Nanobody substitutions against DinB

The target is the bacterial damage-inducible protein DinB: MSIAQSLLPEFEHEIAGVRRVLERIPVEHLDYRPHPKSMTLGELANHLAVMPGWVAGTLSTTDMDFDDPEIRASMPKPSSTIEGLLKTLDSGKEEAAKALAKASDADFQVIWSGRAGGKVLFSMPRIAVVRGMVLNHAVHHRAQATVYLRMLDVPVPALYGPSADEA

The starting nanobody, numbered sequentially along its chain: EVQLVESGGGLVQPGGSLRLSCAASGFSFDDYGMSWVRQAPGKGLEWVATISWDGGDIDYVDSVKGRFTISRDNAKKSLYLQMNSLRAEDTAVYYCAKVIYFGKGDNKDYRGQGTLVTVSS

Predicted complex (target, then binder):
């Protein structure tokens, strides 16, 4: 079983969980911020929505400087509606699935470097980038989003099992 | 079904100008960044320029800075490249591309058929 064959079902499963959380976003509260140092709900939701698309980018490049203007130029339009958030998520998921279907185990072993201002922040195999910076990262922020939902009295969806609001 | 149709290519003398256009359909054009990429004869693809969904962020490869201007009209679902002070090394097939995240528009599935620009003395 290839790396891509084992990874794709996990990716789709976890992105489906992200989707269920984004469907609950109270768009009238996108400016909600639990702390001055925290993201707004809108920023967090859009951050979650774009993450699946990072898979295709990771598999088609070897390097990215996060301070390059082209990175901002490559980002999709931020959304203020559930429909827009889901469209971004679903589009990025579709692109990721296509990229994973084409990727060999050797492609996953290619070293990928993240930089800021020319300085290397990390270098690691693409598999580590996809698992850490996309998959685990999305689960992390999805968990944050469920806390935002609680703070705003919005029912939290079942993810790995029932929530207090949903069997 | 992303569809991208480039036009405006042709034969031009060094120092001349051309304006390339790209008509887009089959996706929400105004939600995505767009790029121009080019392929010189016998060479690989070279990224030329990228423009964000709202036009607020723009970047160019160093070799075209100051000579080329990327722009977009979201109402017309169109992307443009104004090319001035053309040089022989600008000779290439130019492709319009929908940007996938971090990919600089070099994915074949999101690229048009291209328009040929020939700069010759």
């Amino acid at each position: 079983m290839s790396i891509a064959q084992s990874l794709l079902p996990e990716f789709e499963h976890e992105i489906a969980g992200v989707r269920r959380v984004l469907e609950r976003i109270p768009v009238e509260h996108l400016d909600y911020r639990p702390h001055p140092k925290s993201m707004t709900l809108g920023e967090l939701a859009n951050h979650l929505a774009v993450m699946p698309g990072w898979v295709a980018g990771t598999l088609s490049t070897t390097d990215m400087d996060f301070d390059d203007p082209e990175i901002r130029a490559s980002m999709p339009k931020p959304s203020s509606t559930i429909e827009g958030l889901l469209k971004t998520l679903d589009s990025g998921k579709e692109e990721a699935a296509k990229a994973l279907a084409k990727a060999s185990d050797a492609d996953f072993q290619v070293i990928w470097s993240g930089r800021a201002g020319g300085k290397v922040l990390f270098s690691m195999p693409r598999i580590a980038v996809v698992r850490g910076m996309v998959l685990n990262h999305a689960v992390h922020h999805r968990a944050q989003a469920t806390v935002y939902l609680r703070m705003l009295d919005v029912p939290v969806p079942a993810l790995y099992g029932p929530s207090a609001d949903e069997a | 079904e992303v569809q991208l149709v480039e036009s405006g290519g042709g034969l031009v003398q060094p120092g001349g100008s051309l304006r390339l256009s790209c008509a887009a359909s089959g996706f929400s054009f105004d939600d995505y960044g767009m790029s121009w990429v080019r392929q010189a004869p016998g060479k690989g693809l070279e990224w030329v320029a990228t423009i964000s969904w709202d036009g607020g962020d723009i970047d160019y490869v160093d070799s075209v800075k100051g000579r080329f201007t990327i722009s977009r009209d979201n109402a017309k679902k169109s992307l443009y490249l104004q090319m001035n002070s053309l040089r022989a090394e600008d000779t290439a097939v130019y492709y319009c591309a929908k940007v996938i995240y971090f990919g600089k528009g070099d994915n074949k599935d999101y690229r048009g058929q291209g328009t040929l620009v020939t700069v010759s003395s």

All structures and binding effects described here are computed predictions, not measurements.

Problem: The starting nanobody is the first reference, the best design so far, and has no reliable pose from which to read contacts. What does Y101P+F102L do in its CDR3 loop?

Solution: The calculation disfavors it. Two aromatic rings are gone, but this candidate also lacks a dependable pose, so the cause is unclear.

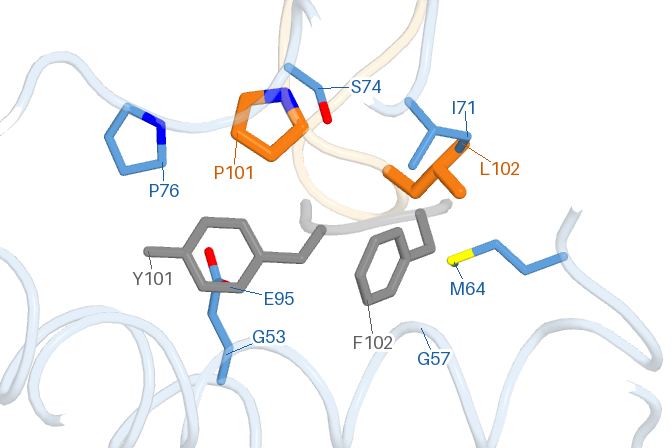
Y101P+F102L near target G53, S74 and P76, with old side chains gray, new ones orange and target residues blue. The close-ups each come from a single predicted structure, whose polar contacts are dashed; only those that persist from model to model count as bonds in the text.

Problem: How does D57G+Y101N fare, removing an acid from CDR2 and putting a small amide in CDR3?

Solution: It is disfavored. The binder's placement remains uncertain, and the two effects cannot be separated.

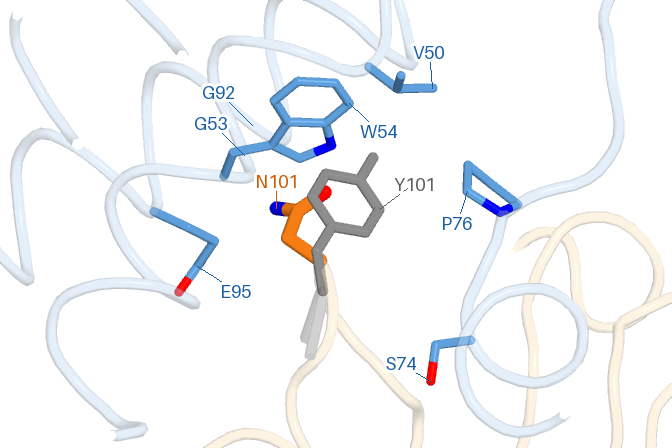
Y101N near target G53, W54 and P76.

Problem: What about K98Y+Y101H, which trades a CDR3 charge for a ring and a tyrosine for histidine?

Solution: This pair is also disfavored against the start, with no trustworthy contacts to explain why.

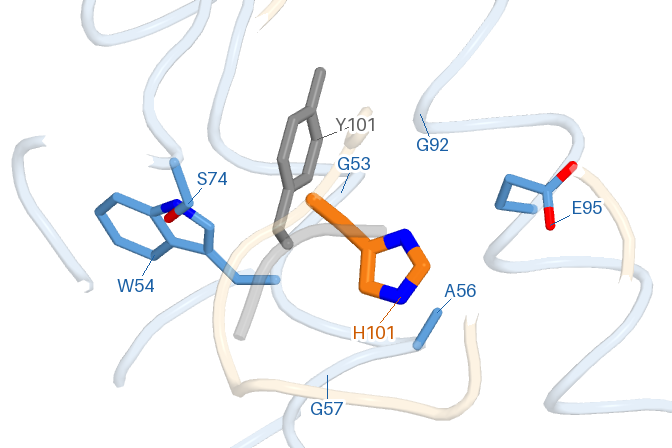
Y101H near target G53, W54 and E95.

Problem: I51F+K104L enlarges a CDR2 side chain and makes a CDR3 position hydrophobic. How does it compare?

Solution: The calculation favors the reference. Neither design settles into a clear pose.

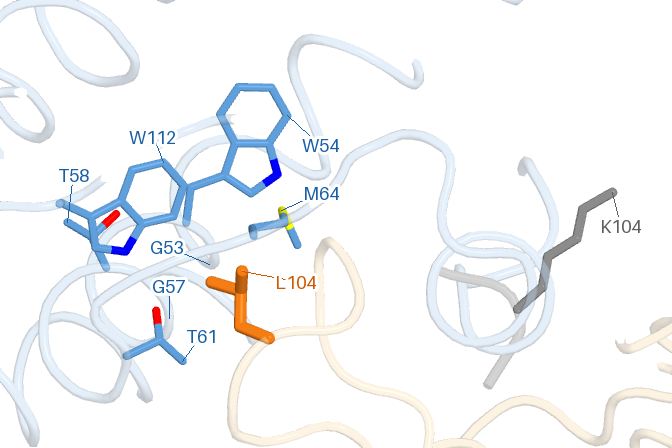
K104L near target W54, M64 and W112, with the old binder overlaid on the new pose.

Problem: What happens with F102R alone, a positive charge in place of a CDR3 ring?

Solution: The prediction is essentially unchanged, and the start remains the reference. With no defined interface, there may be little to lose.

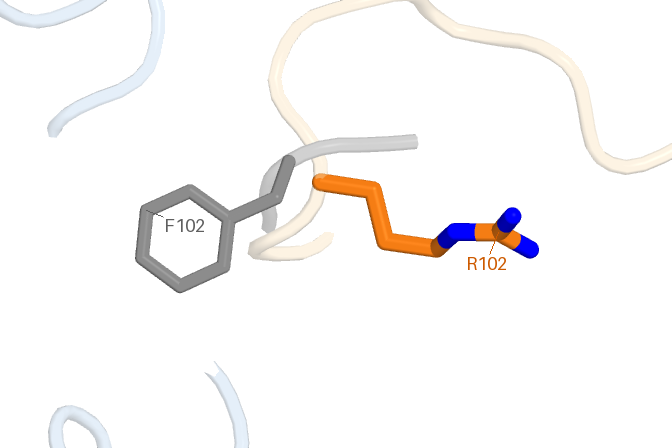
F102R, with the old binder overlaid on the new pose and no target residue close enough to draw.

Problem: What comes of I100S+K104H, putting serine and histidine into CDR3?

Solution: The candidate is disfavored. Its pose is again too uncertain to supply a reason.

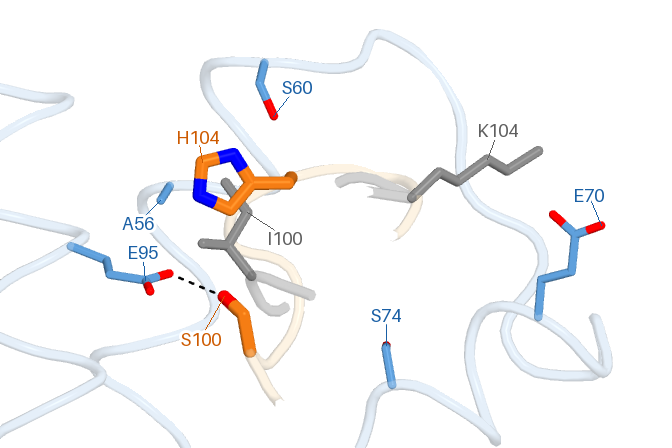
I100S+K104H near target A56, E70 and E95.

Problem: T50Y+D109I adds a ring to CDR2 and replaces a CDR3 acid with a hydrophobic residue. Which way does it go?

Solution: The calculation disfavors it, and no reliable structure shows why.

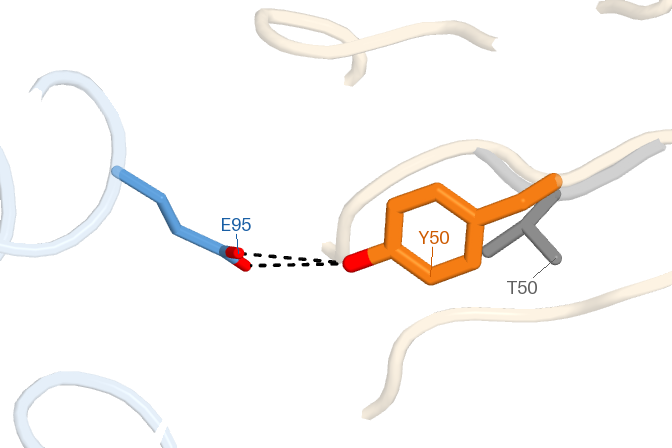
T50Y near target E95, with the old binder overlaid on the new pose.

Problem: G33R+I51M gives a CDR1 glycine a long charged side chain and puts methionine in CDR2. What follows?

Solution: The pair is favored and becomes the reference, now with a credible pose. Binder R33 lies against target A73 and S74 and hydrogen-bonds to the A73 backbone, while binder M51 makes no lasting contact. Arginine may help locate the nanobody, though this candidate alone cannot assign credit.

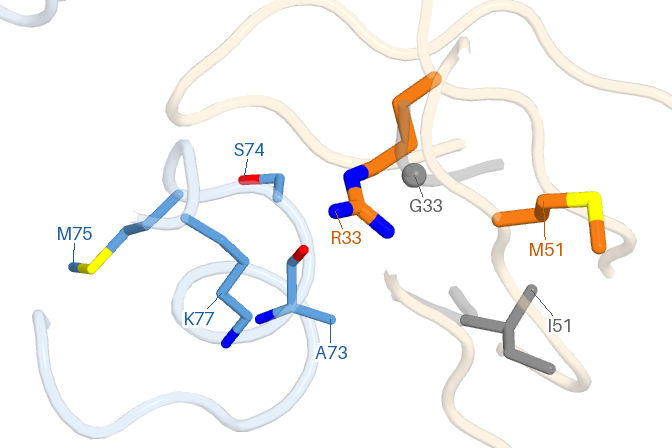
G33R+I51M with target A73, S74, M75 and K77.

Problem: Binder Y32 hydrogen-bonds to target E95, binder D57 touches target K77, and binder Y101 rests on target P76, T88 and S91. What does Y32K+D57L+Y101H do?

Solution: It is strongly disfavored, and the pose becomes unreliable. Disturbing contacts in all three loops together may be too much.

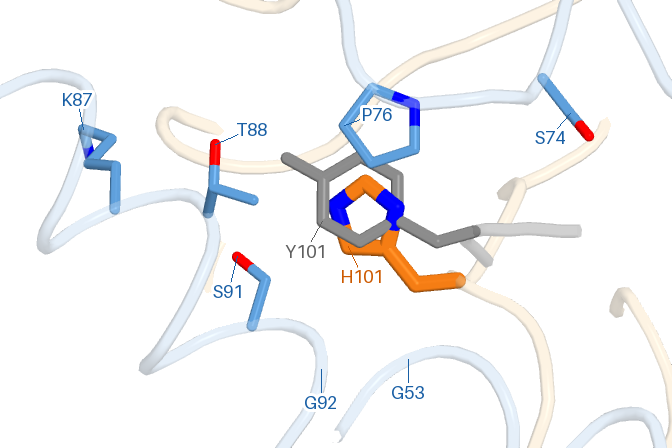
Y101H overlaid on the earlier pose, near target P76, T88 and S91.

Problem: Binder D30 grazes target K87, and binder R33 meets target A73 and S74. Binder F102 nestles among target V50, G53, W54, M64, M75 and P76. How does D30E+R33H+F102R fare?

Solution: The calculation disfavors it heavily, and no clear pose survives. F102R makes little difference in the unplaced starting design, but here it would put a charge into an occupied, largely nonpolar pocket. The other substitutions may also contribute.

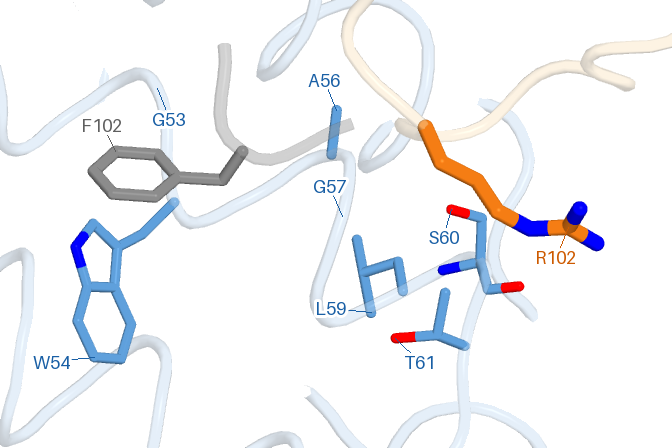
F102R overlaid on the earlier pose, near target G53, W54 and G57.

Problem: Binder M51 has no persistent target contact. What is the effect of M51I, restoring the starting residue?

Solution: It is strongly favored. The new reference differs from the start only by G33R, which isolates that substitution as helpful. I51 makes no steady contact either, but binder R33 moves its hydrogen bond to the target M75 backbone, and binder T50 and D59 take over the packing against target A73. Isoleucine may act indirectly by supporting the shape of CDR2.

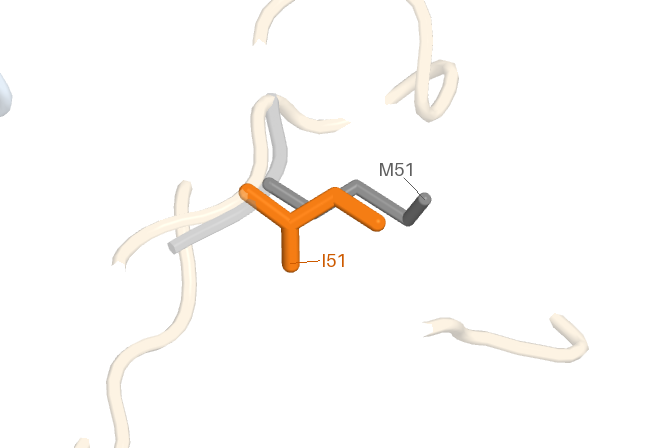
M51I, with no target residue close enough to draw.

Problem: Binder Y101 now touches target G53, P76 and T88. What does Y101P change?

Solution: The result is about level, so the reference stays. Proline keeps only the contact with target G53, and its rigidity may offset the lost packing.

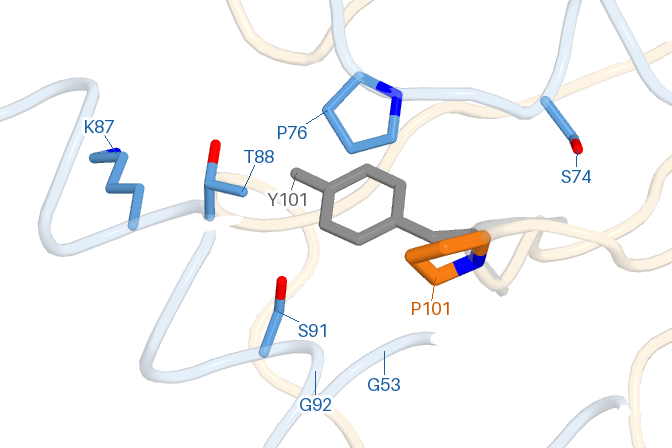
Y101P near target G53, P76 and T88.

Problem: Binder D31 forms a salt bridge with target K87, and binder Y101 has the contacts just described. What about D31F+Y101P?

Solution: The calculation favors it, and both substitutions carry forward. Binder F31 lies against target K87 and D90, and binder P101 against target G53 and P76. Binder D30 takes over the salt bridge, and binder W53 reaches target E83. Since Y101P alone is neutral, D31F appears to make the difference, perhaps by covering the lysine's hydrocarbon stem while its neighbor pairs with the charge.

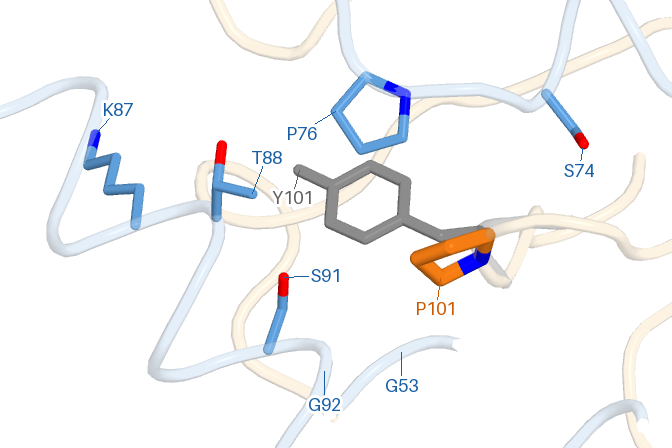
Y101P near target G53, P76 and S91.

Problem: Binder F31 covers target K87 and D90, and binder D57 forms a salt bridge with target K77. How does F31D+D57I compare?

Solution: It is disfavored by a wide margin and loses its defined pose. Only D57I separates it from the neutral Y101P candidate, which points to isoleucine as the main liability. Its branched side chain may fit the loop poorly while offering nothing to replace the salt bridge.

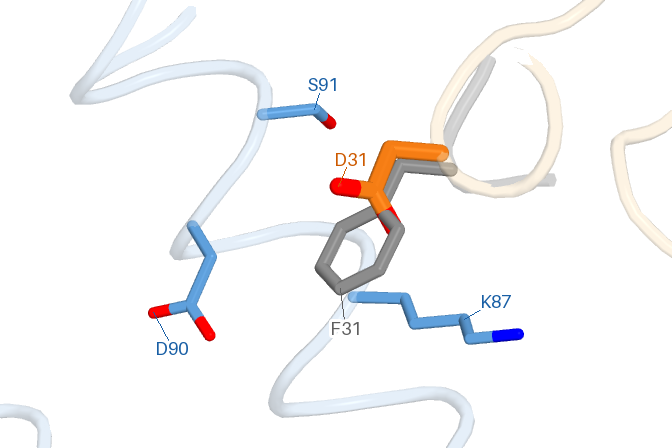
F31D overlaid on the earlier pose, near target K87, D90 and S91.

Problem: Binder R33 and V99 both touch target S74. The arginine also bonds to the target M75 backbone but sits near positively charged target K77, the partner of binder D57. What does R33L+D57W+V99L do?

Solution: This candidate is favored and becomes the reference. Both leucines contact target S74, and binder W57 rests against target K77. The backbones of binder F31 and F102 gain hydrogen bonds to target S91 and S74 respectively, while binder W53 shifts from target E83 to G84. Relieving charge repulsion and laying a broad ring along the lysine plausibly outweigh the lost polar contacts, though no substitution is tested alone.

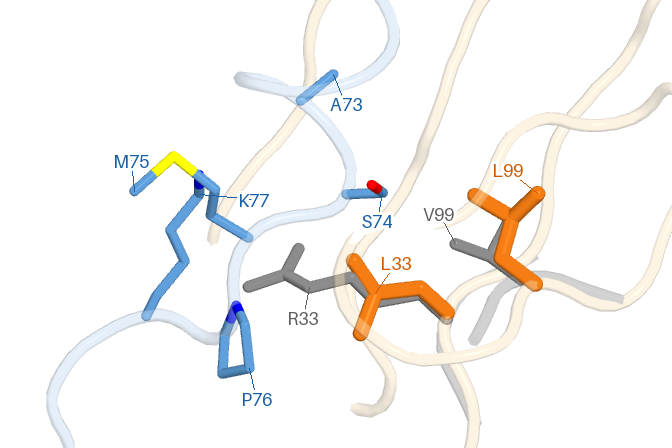
R33L+V99L near target S74, M75 and K77.

Problem: Binder F31 contacts target K87, D90 and S91, binder L33 touches target S74, and binder K108 has no steady partner. What follows from F31I+L33G+K108L?

Solution: The calculation disfavors it, and the pose shifts. Binder I31 now packs against target K77 with a hydrogen bond between their backbones, binder G33 only brushes target A73, and binder L108 has no steady contact. Binder S35 and T50 pick up target E70, but binder D30 loses target K87 and binder Y32 loses target S91 and E94. The smaller CDR1 side chains may no longer hold that loop in place.

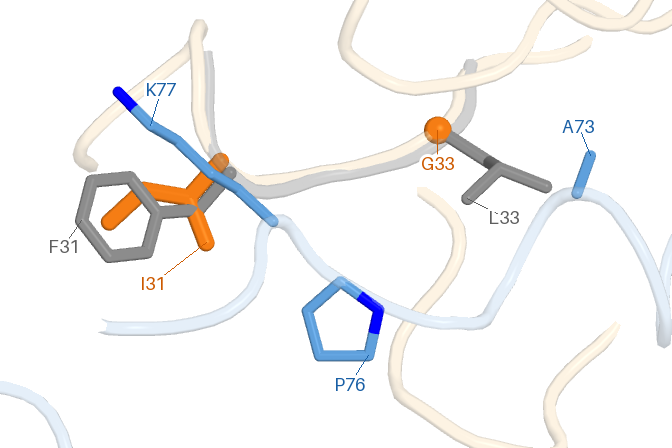
F31I+L33G near target A73, P76 and K77, with the old binder overlaid on the new pose.

Problem: Binder Y32 hydrogen-bonds to target E94 and E95. Binder F102 fills the nonpolar pocket, and its backbone and that of binder G103 bond to target S74. How does Y32D+F102I+G103E fare?

Solution: It is strongly disfavored, with no dependable pose. Possible causes include an acid facing two glutamates, a less well filled pocket and the loss of glycine's flexibility.

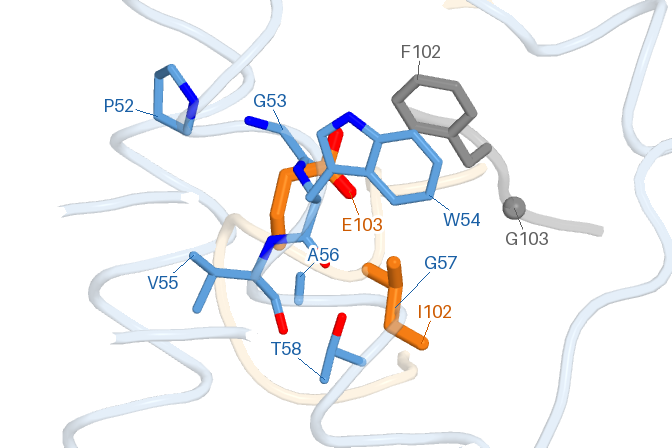
F102I+G103E overlaid on the earlier pose, near target G53, W54 and G57.

The best design overall is the R33L+D57W+V99L candidate, which amounts to D31F+G33L+D57W+V99L+Y101P relative to the start. The calculation strongly favors it over the start and predicts its interface with confidence.

Its sequence is: EVQLVESGGGLVQPGGSLRLSCAASGFSFDFYLMSWVRQAPGKGLEWVATISWDGGWIDYVDSVKGRFTISRDNAKKSLYLQMNSLRAEDTAVYYCAKLIPFGKGDNKDYRGQGTLVTVSS

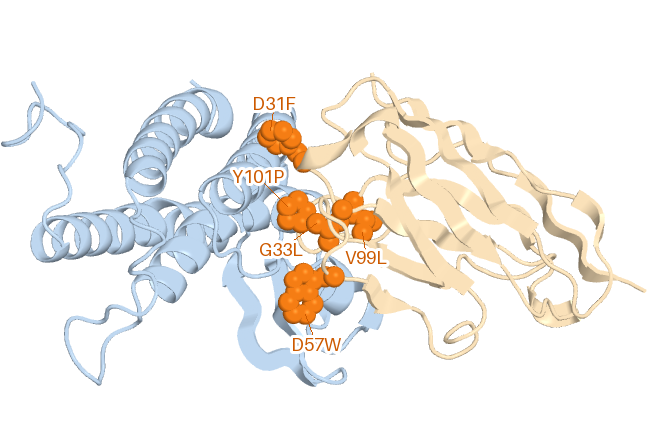
The final complex, with the target pale blue, the binder pale orange and side chains that differ from the start as orange spheres.

Against DinB, the predictions favor a CDR3 that seats phenylalanine at position 102 in the pocket around target W54, M64 and M75, with glycine at 103 and backbone hydrogen bonds to target S74. Binder position 101 accepts tyrosine or proline. Salt bridges flank this core, from binder K98 to target E95 and from binder K104 to target D68, while framework W47 covers target P69, E70 and A73.

In CDR1, they favor an acid at 30 and an aromatic ring at 31 for target K87, and tyrosine at 32 for target E94 and E95. Leucines at binder positions 33 and 99 against target S74 are favored together with tryptophan at 57 against target K77. Isoleucine is preferred to methionine at binder position 51, despite making no steady contact.

The predictions argue against isoleucine at binder position 57. With less certainty, because the substitutions come in groups, they also argue against shrinking binder positions 31 and 33, placing charges at 32 or 103, and giving up the ring at 102 once it is seated.